# Designing a minibinder against MntR

A phenylalanine near the C-terminus of MntR, a transcriptional regulator from Azospirillum brasilense, forms part of a nonpolar patch bordered by charged side chains. A 66-residue minibinder with three helices is modelled against this site.

Target sequence: MPDADRQAANFQRVREAHQTEVAEDYVELIADLIDTTGEARAADIARRLGVAHPTVVKTIARLQRDGLVATQPYRSIFLTDAGRAMAERSRQRHAIVVGFLKTIGVSEETAHRDAEGIEHHVSEETLAAFERIIQSRAPG

Starting binder: SRAERLASGRRTLRRVVEFLLDEAGPDATDADFQRIARIARLFVAGVTKDAESERWPRARIRRRAQ

The predicted pose of the binder on its target:
């Protein structure tokens, strides 16, 4: 059995990885809401993510402390430059993983589902390899 | 269901591994196999995590819908 300090550090590392995953999902969704409807509100985020409204409020507060979002009167949520960059990188990562899977014959629906499960954990080295494979097999 | 997602993920994993082994060819080096193994482990972890996530928020599903 690992000692208590090492065990606690391992759980914290897992928790921090999960929080990063959540942050990426939130900023990507906020960007989508702004792009499609003009604004992002906590109620819309809660509905689309299927999570309780108080959970969204706590997460938004954390993202604000981390410099990824800003809030305005009437509870509109905006992305900072850092939040927008994270959203764009998350969108790119998703597209690369989906593109690779489709290139090797995975259906579009399955590719999106499987990409969701792995995209937050794919290294830059692996993403680069996926991009090369996509480009080597692209029409034209 | 969890069983359906596991089965789907296993099919994807098989296609990924088969593709990468075919790309490496009969002269694949130990380094090639290590890269393939790393990618395979990534997909195994992702498939397992996705199957478990039936009990988690549906954030991942929204990306499918575009």
């Amino acid at each position: 059995m690992p000692d208590a300090d090492r065990q606690a550090a391992n759980f914290q590392r897992v928790r921090e990885a999960h929080q990063t995953e959540v942050a990426e999902d939130y900023v990507e969704l906020i960007a989508d809401l702004i792009d499609t409807t003009g604004e992002a509100r906590a109620a819309d985020i809660a509905r689309r993510l299927g999570v309780a409204h108080p959970t969204v409020v706590k997460t938004i507060a954390r993202l604000q402390r981390d410099g990824l979002v800003a809030t305005q009167p009437y509870r509109s949520i905006f992305l900072t430059d850092a939040g927008r960059a994270m959203a764009e990188r998350s969108r790119q990562r998703h597209a690369i993983v989906v593109g690779f899977l489709k290139t090797i014959g995975v259906s579009e629906e399955t590719a999106h589902r499987d990409a969701e499960g792995i995209e937050h954990h794919v290294s830059e080295e692996t993403l680069a390899a996926f991009e090369r494979i996509i480009q080597s097999r692209a029409p034209g | 269901s969890r069983a359906e997602r596991l089965a789907s993920g296993r099919r994807t994993l098989r296609r990924v591994v088969e593709f990468l082994l075919d790309e490496a060819g009969p002269d694949a080096t130990d380094a090639d196999f290590q890269r393939i193994a790393r990618i395979a482990r990534l997909f195994v972890a992702g498939v397992t995590k996705d199957a478990e996530s039936e009990r988690w928020p549906r954030a991942r599903i929204r990306r499918r819908a575009q």

All structures and binding effects here come from a computer model, with nothing measured experimentally.

At the start, binder V16 and F19 in helix 1 rest on target F100 and I104. In helix 2, binder I39 and F43 meet target F130, and F43 also reaches target L101 and I118. Each variant mutates the best design so far and is compared with it.

## The rim of the site

Q: What happens with R15F/R64H, in helices 1 and 3?

A: The pair is predicted to impair binding and is dropped. Binder R15 had hydrogen-bonded to the backbone of target G105, which phenylalanine cannot do, while R64 had no stable contact. The variant has no reliable pose, and neither mutation can be blamed alone.

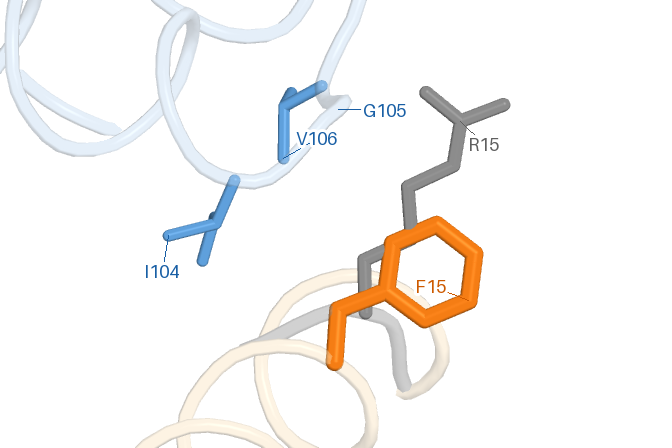
R15F beside target I104, G105 and V106, with the old side chain gray, the new one orange and target residues blue. These views use one predicted model apiece and draw its polar contacts as dashes; some don't hold up in repeat predictions, and the text doesn't count them.

Q: How does R15L/A51P fare?

A: It brings a predicted gain and becomes the best design so far. Binder L15 only grazes target I104, G105 and V106, and position 51 in helix 3 makes no lasting contact either way. The binder shifts, bringing its V47 onto target D114 and breaking the hydrogen bond from its K49 to target H121. Either mutation could be responsible.

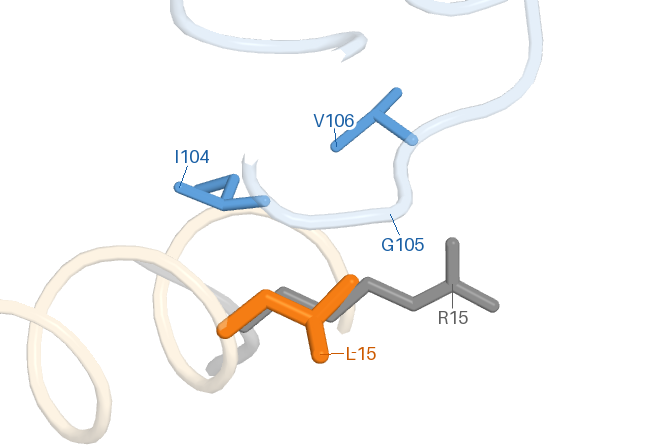
R15L with target I104, G105 and V106.

Q: What does R35Q do in helix 2?

A: It is predicted to improve binding and is carried forward. Binder R35 lay near target R132, a like charge, whereas neutral glutamine brushes target E125 and A129. Relieving that repulsion may help, as may the new salt bridges from binder R58 to target E28 and E119.

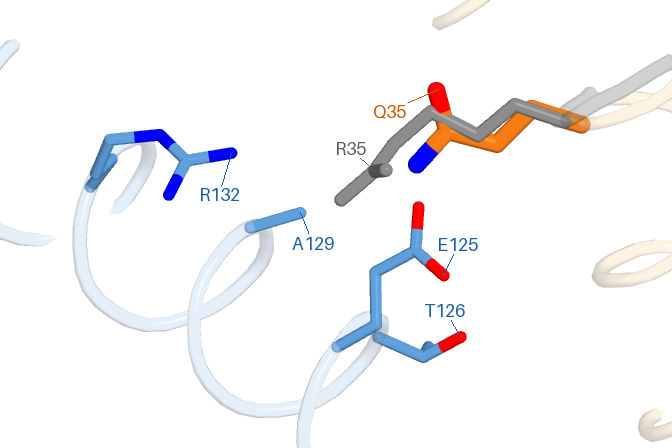
R35Q with target E125, T126, A129 and R132.

Q: How does the design respond to L15Y?

A: The predicted loss is large, so leucine stays. Its light touch on target I104, G105 and V106 gives way to a binder the model cannot place reliably. A rigid ring may fit poorly beside this target loop, consistent with the earlier phenylalanine variant.

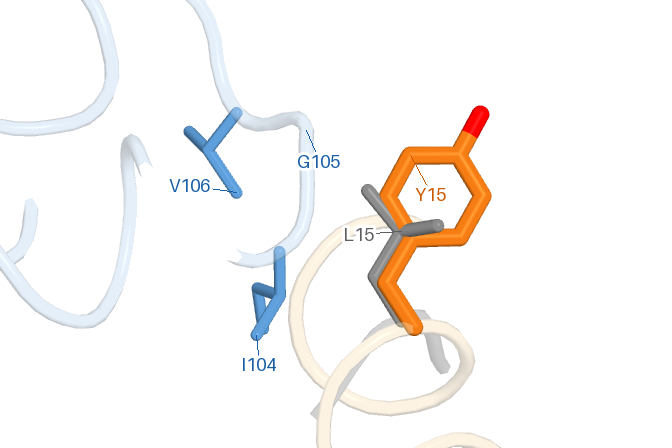
L15Y with target I104, G105 and V106.

Q: What about A59H, in helix 3?

A: Predicted binding is essentially unchanged, and alanine stays. Both residues hydrogen-bond to target E116 through the binder's backbone, which needs no particular side chain. Histidine trades packing on E116 for packing on target H112, apparently an even exchange.

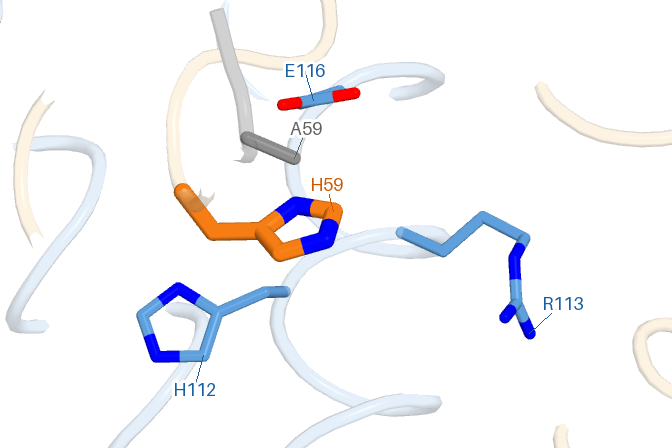
A59H with target H112, R113 and E116.

## The nonpolar patch and its surroundings

Q: What follows from F43L, in helix 2?

A: The calculation strongly disfavors it, and it is discarded. Binder F43 lay against target L101, I118 and F130, but with leucine no dependable pose emerges. Leucine is also nonpolar, so the missing ingredient is probably the ring's size and flat shape.

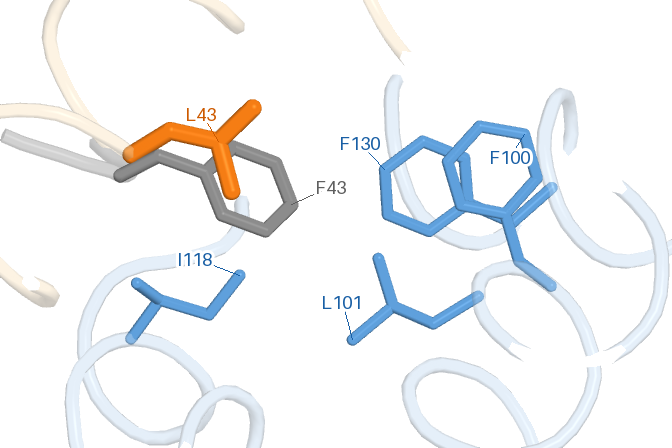
F43L with target F100, L101, I118 and F130.

Q: How do the neighboring mutations R38H/I39L fare?

A: This variant is predicted to bind far more weakly and is set aside. Binder R38 only skimmed target E125, while I39 sat against target T126 and F130. Afterward the pose is uncertain. Moving the side-chain branch at 39 could spoil that fit, but the effect of histidine cannot be separated out.

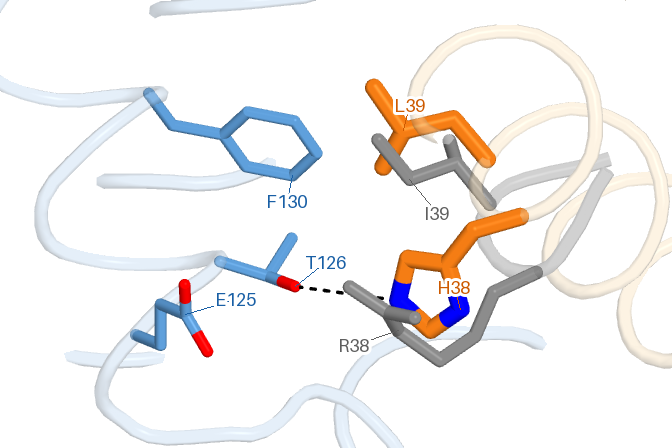
R38H/I39L with target E125, T126 and F130.

Q: What happens with F43M?

A: There is a large predicted loss, and phenylalanine remains. Its packing on target L101, I118 and F130 is replaced by no trustworthy arrangement. Methionine is long and flexible, but seemingly cannot supply the broad surface of a ring.

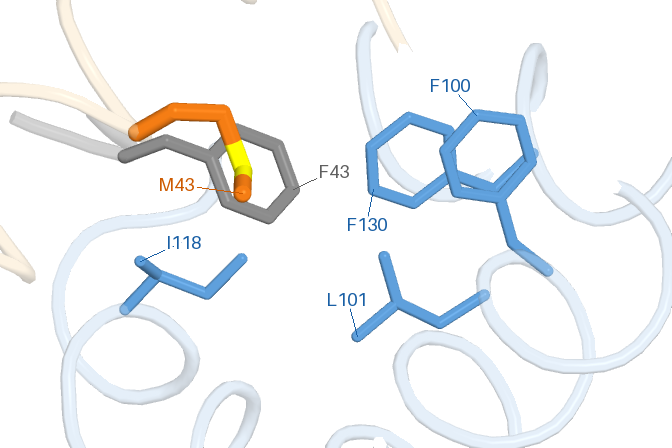
F43M with target F100, L101, I118 and F130.

Q: What does V16I do in helix 1?

A: It is predicted to impair binding and is not kept. Valine touched target F100 and I104, whereas isoleucine touches L101 and I104. Binder T12 also stops packing on target D114, and binder R62 on target H94. One extra carbon may be enough to unseat a close fit.

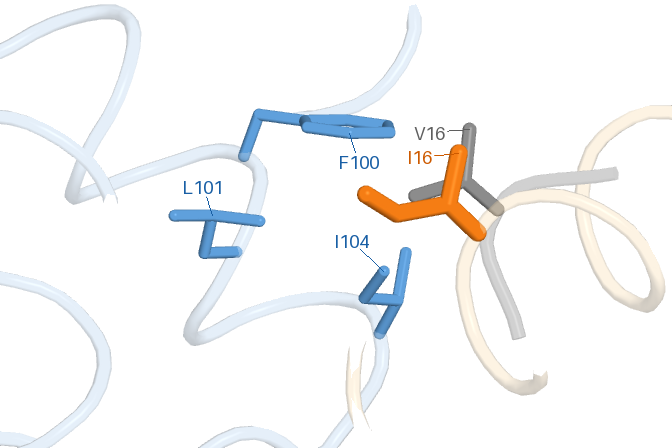
V16I with target F100, L101 and I104.

Q: How does R38W/F43Y turn out?

A: The pair is strongly disfavored by the calculation and is dropped. It enlarges both binder R38, which was barely in reach of target E125, and F43, which rested on target L101, I118 and F130. With no reliable pose, this variant alone cannot show which mutation matters.

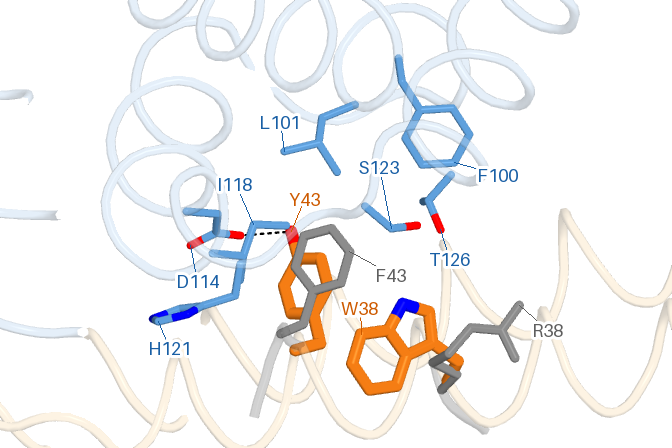
R38W/F43Y with target F100, L101, D114, I118, H121, S123 and T126.

## Helices 2 and 3

Q: What comes of E52N/W56F, both in helix 3?

A: The calculation finds little difference, so neither is adopted. Binder position 52 has no persistent contact before or after. W56 lay on target V22 and L49, while the smaller phenylalanine just grazes target H18, E21 and D25, and binder A59 stops packing on target E116. These contacts appear to contribute little.

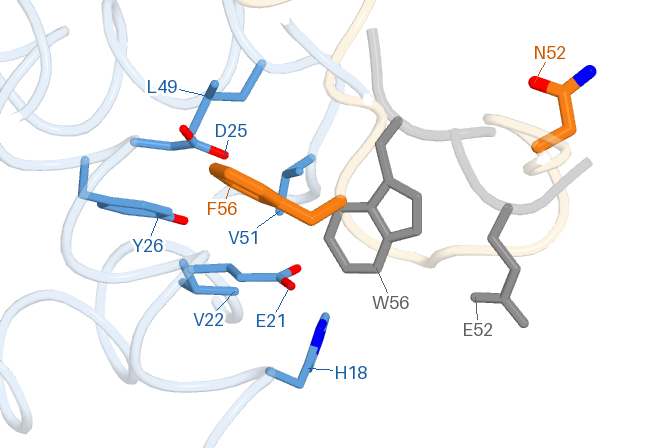
E52N/W56F with target H18, E21, V22, D25, Y26, L49 and V51, the old binder laid onto the new pose.

Q: And F43Y by itself?

A: It is predicted to impair binding severely and is rejected. The model no longer settles on a pose, so tyrosine can cause a large predicted loss without R38W. Its hydroxyl adds length and polarity where phenylalanine met target L101, I118 and F130, probably a poor match for those nonpolar side chains.

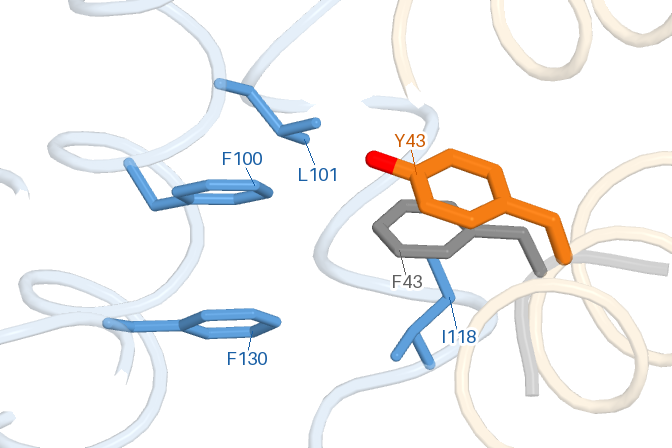
F43Y with target F100, L101, I118 and F130, the variant laid onto the earlier design's pose.

Q: What is the effect of R62K, in helix 3?

A: Predicted binding holds about level, and arginine stays. Binder R62 had a salt bridge to target E28 and both packed against and hydrogen-bonded to target H94. Lysine keeps no stable contact, and binder R58 loses its hydrogen bond to target H120. Polar contacts from this helix again seem dispensable.

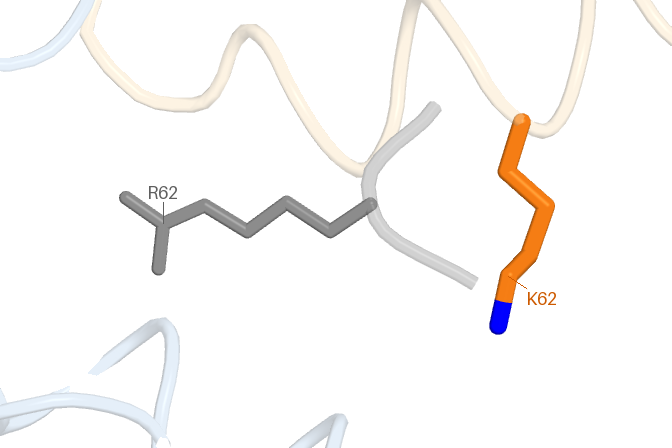
R62K, with the old binder laid onto the new pose and no target residue close enough to draw.

## Along the three helices

Q: How does L15F/G46V, in helices 1 and 2, perform?

A: The result is a large predicted loss, and the pair is dropped. Binder L15 lightly touched target I104, G105 and V106, and G46 just reached target G117 and I118. The new pose is unreliable. Valine may crowd a spot where glycine lets helices approach closely, but the ring at 15 is also suspect.

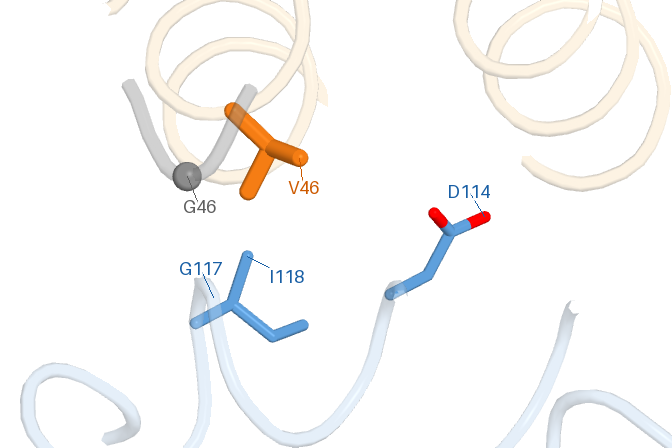
G46V with target D114, G117 and I118.

Q: What happens with S8Y, early in helix 1?

A: This variant is predicted to bind much more weakly, so serine stays. Binder S8 made only glancing contact with target T110 and R113, and tyrosine leaves the placement in doubt. A light contact may signal little spare room for a bulky ring.

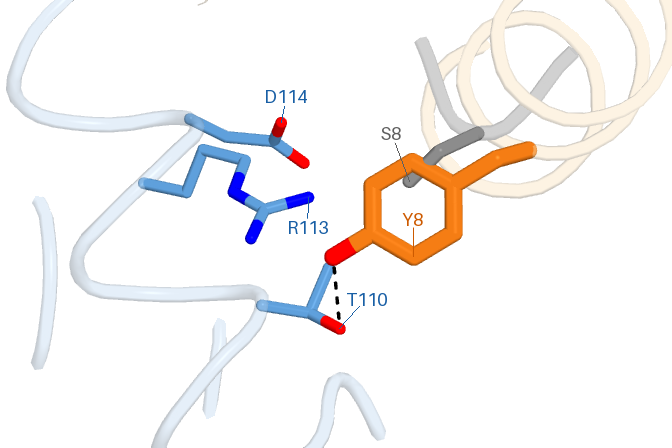
S8Y with target T110, R113 and D114.

Q: What does P57M do in helix 3?

A: It brings a large predicted gain and becomes the best design so far. Binder P57 rested on target L49, while methionine has no lasting contact. The pose shifts, and binder R58 loses its salt bridges to target D25 and E28 and its packing on target E116. These contacts do not explain the gain. Removing proline, which restricts the backbone, may let the helix form more regularly.

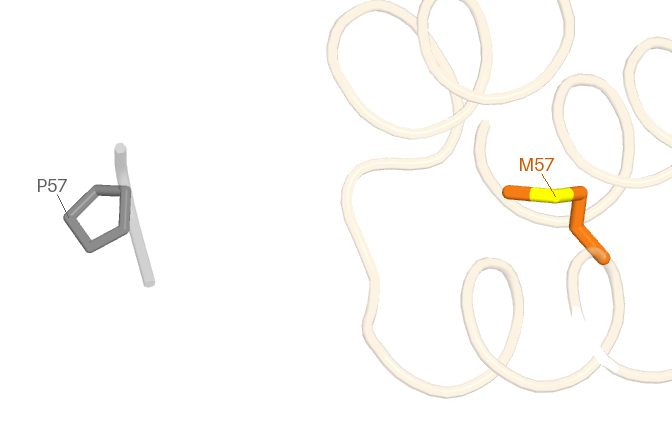
P57M, with the old binder laid onto the new pose and no target residue close enough to draw.

Q: What about L15R, which restores the starting residue?

A: The prediction hardly moves, and leucine is retained. Arginine lies against target G105, where leucine skimmed I104, G105 and V106. Both non-aromatic side chains seem acceptable, which cautions against crediting leucine for the predicted gain of R15L/A51P.

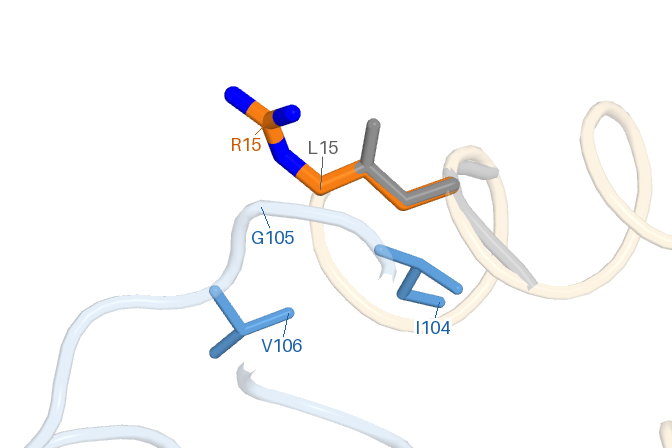
L15R with target I104, G105 and V106.

Q: How does L20E fare in helix 1?

A: The calculation disfavors it heavily, and it is discarded. Binder L20 only brushed target I133, yet glutamate leaves no credible pose. Such a slight contact hardly explains the result. A charge may be costly beside the nonpolar patch, or leucine may support the binder's own fold.

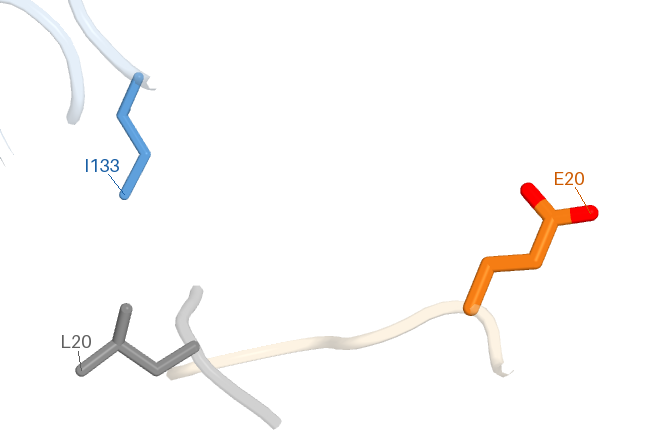
L20E with target I133, the variant laid onto the earlier design's pose.

Q: What follows from Q35K, in helix 2?

A: Predicted binding stays about the same, and glutamine is kept. Lysine turns a faint contact with target E125 and A129 into a salt bridge with E125, perhaps offset by the cost of shedding water. Positive charge is thus tolerated here, so any earlier repulsion from target R132 may depend on arginine's reach or on the pose.

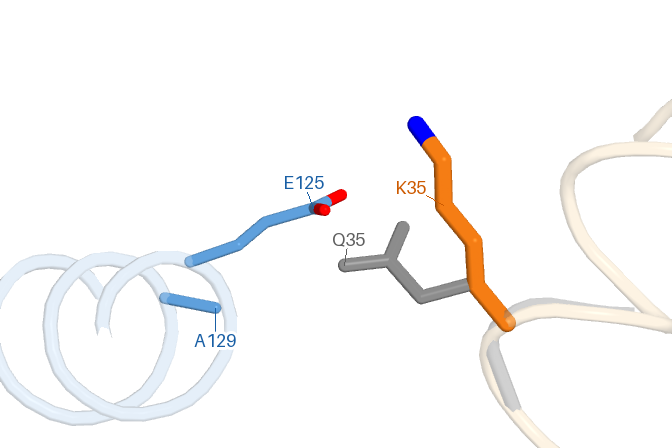
Q35K with target E125 and A129.

## What the target wants

The best design overall carries R15L/R35Q/A51P/P57M. It is predicted to bind far more tightly than the start, with a confidently modelled interface.

Final binder: SRAERLASGRRTLRLVVEFLLDEAGPDATDADFQQIARIARLFVAGVTKDPESERWMRARIRRRAQ

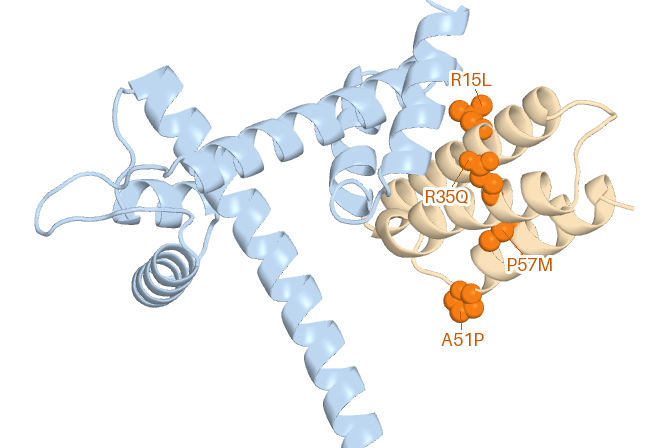
The final complex, with the target pale blue, the binder pale orange and side chains that differ from the start as orange spheres.

The predictions favor a closely fitted nonpolar surface on binder helices 1 and 2. Position 43 wants phenylalanine against target L101 and I118, and position 16 prefers valine to isoleucine against target F100 and I104. Binder I39 covers target T126 and F130, though it is never mutated alone.

Other contacts persist without being tested. Binder F19 spans target F100, I104, I133 and R137, and L42 meets target I118, H121 and V122. At the edges, binder T12 and V47 contact target D114, and binder E23 pairs with target R137.

The calculation also favors methionine over proline at binder position 57, glutamine or lysine at 35, and leucine or arginine at 15, while extra salt bridges bring no dependable benefit. It argues against leucine, methionine or tyrosine at 43, aromatic rings at 15, tyrosine at 8 and glutamate at 20. Keeping glycine at 46 is prudent, although that evidence comes only from a paired mutation.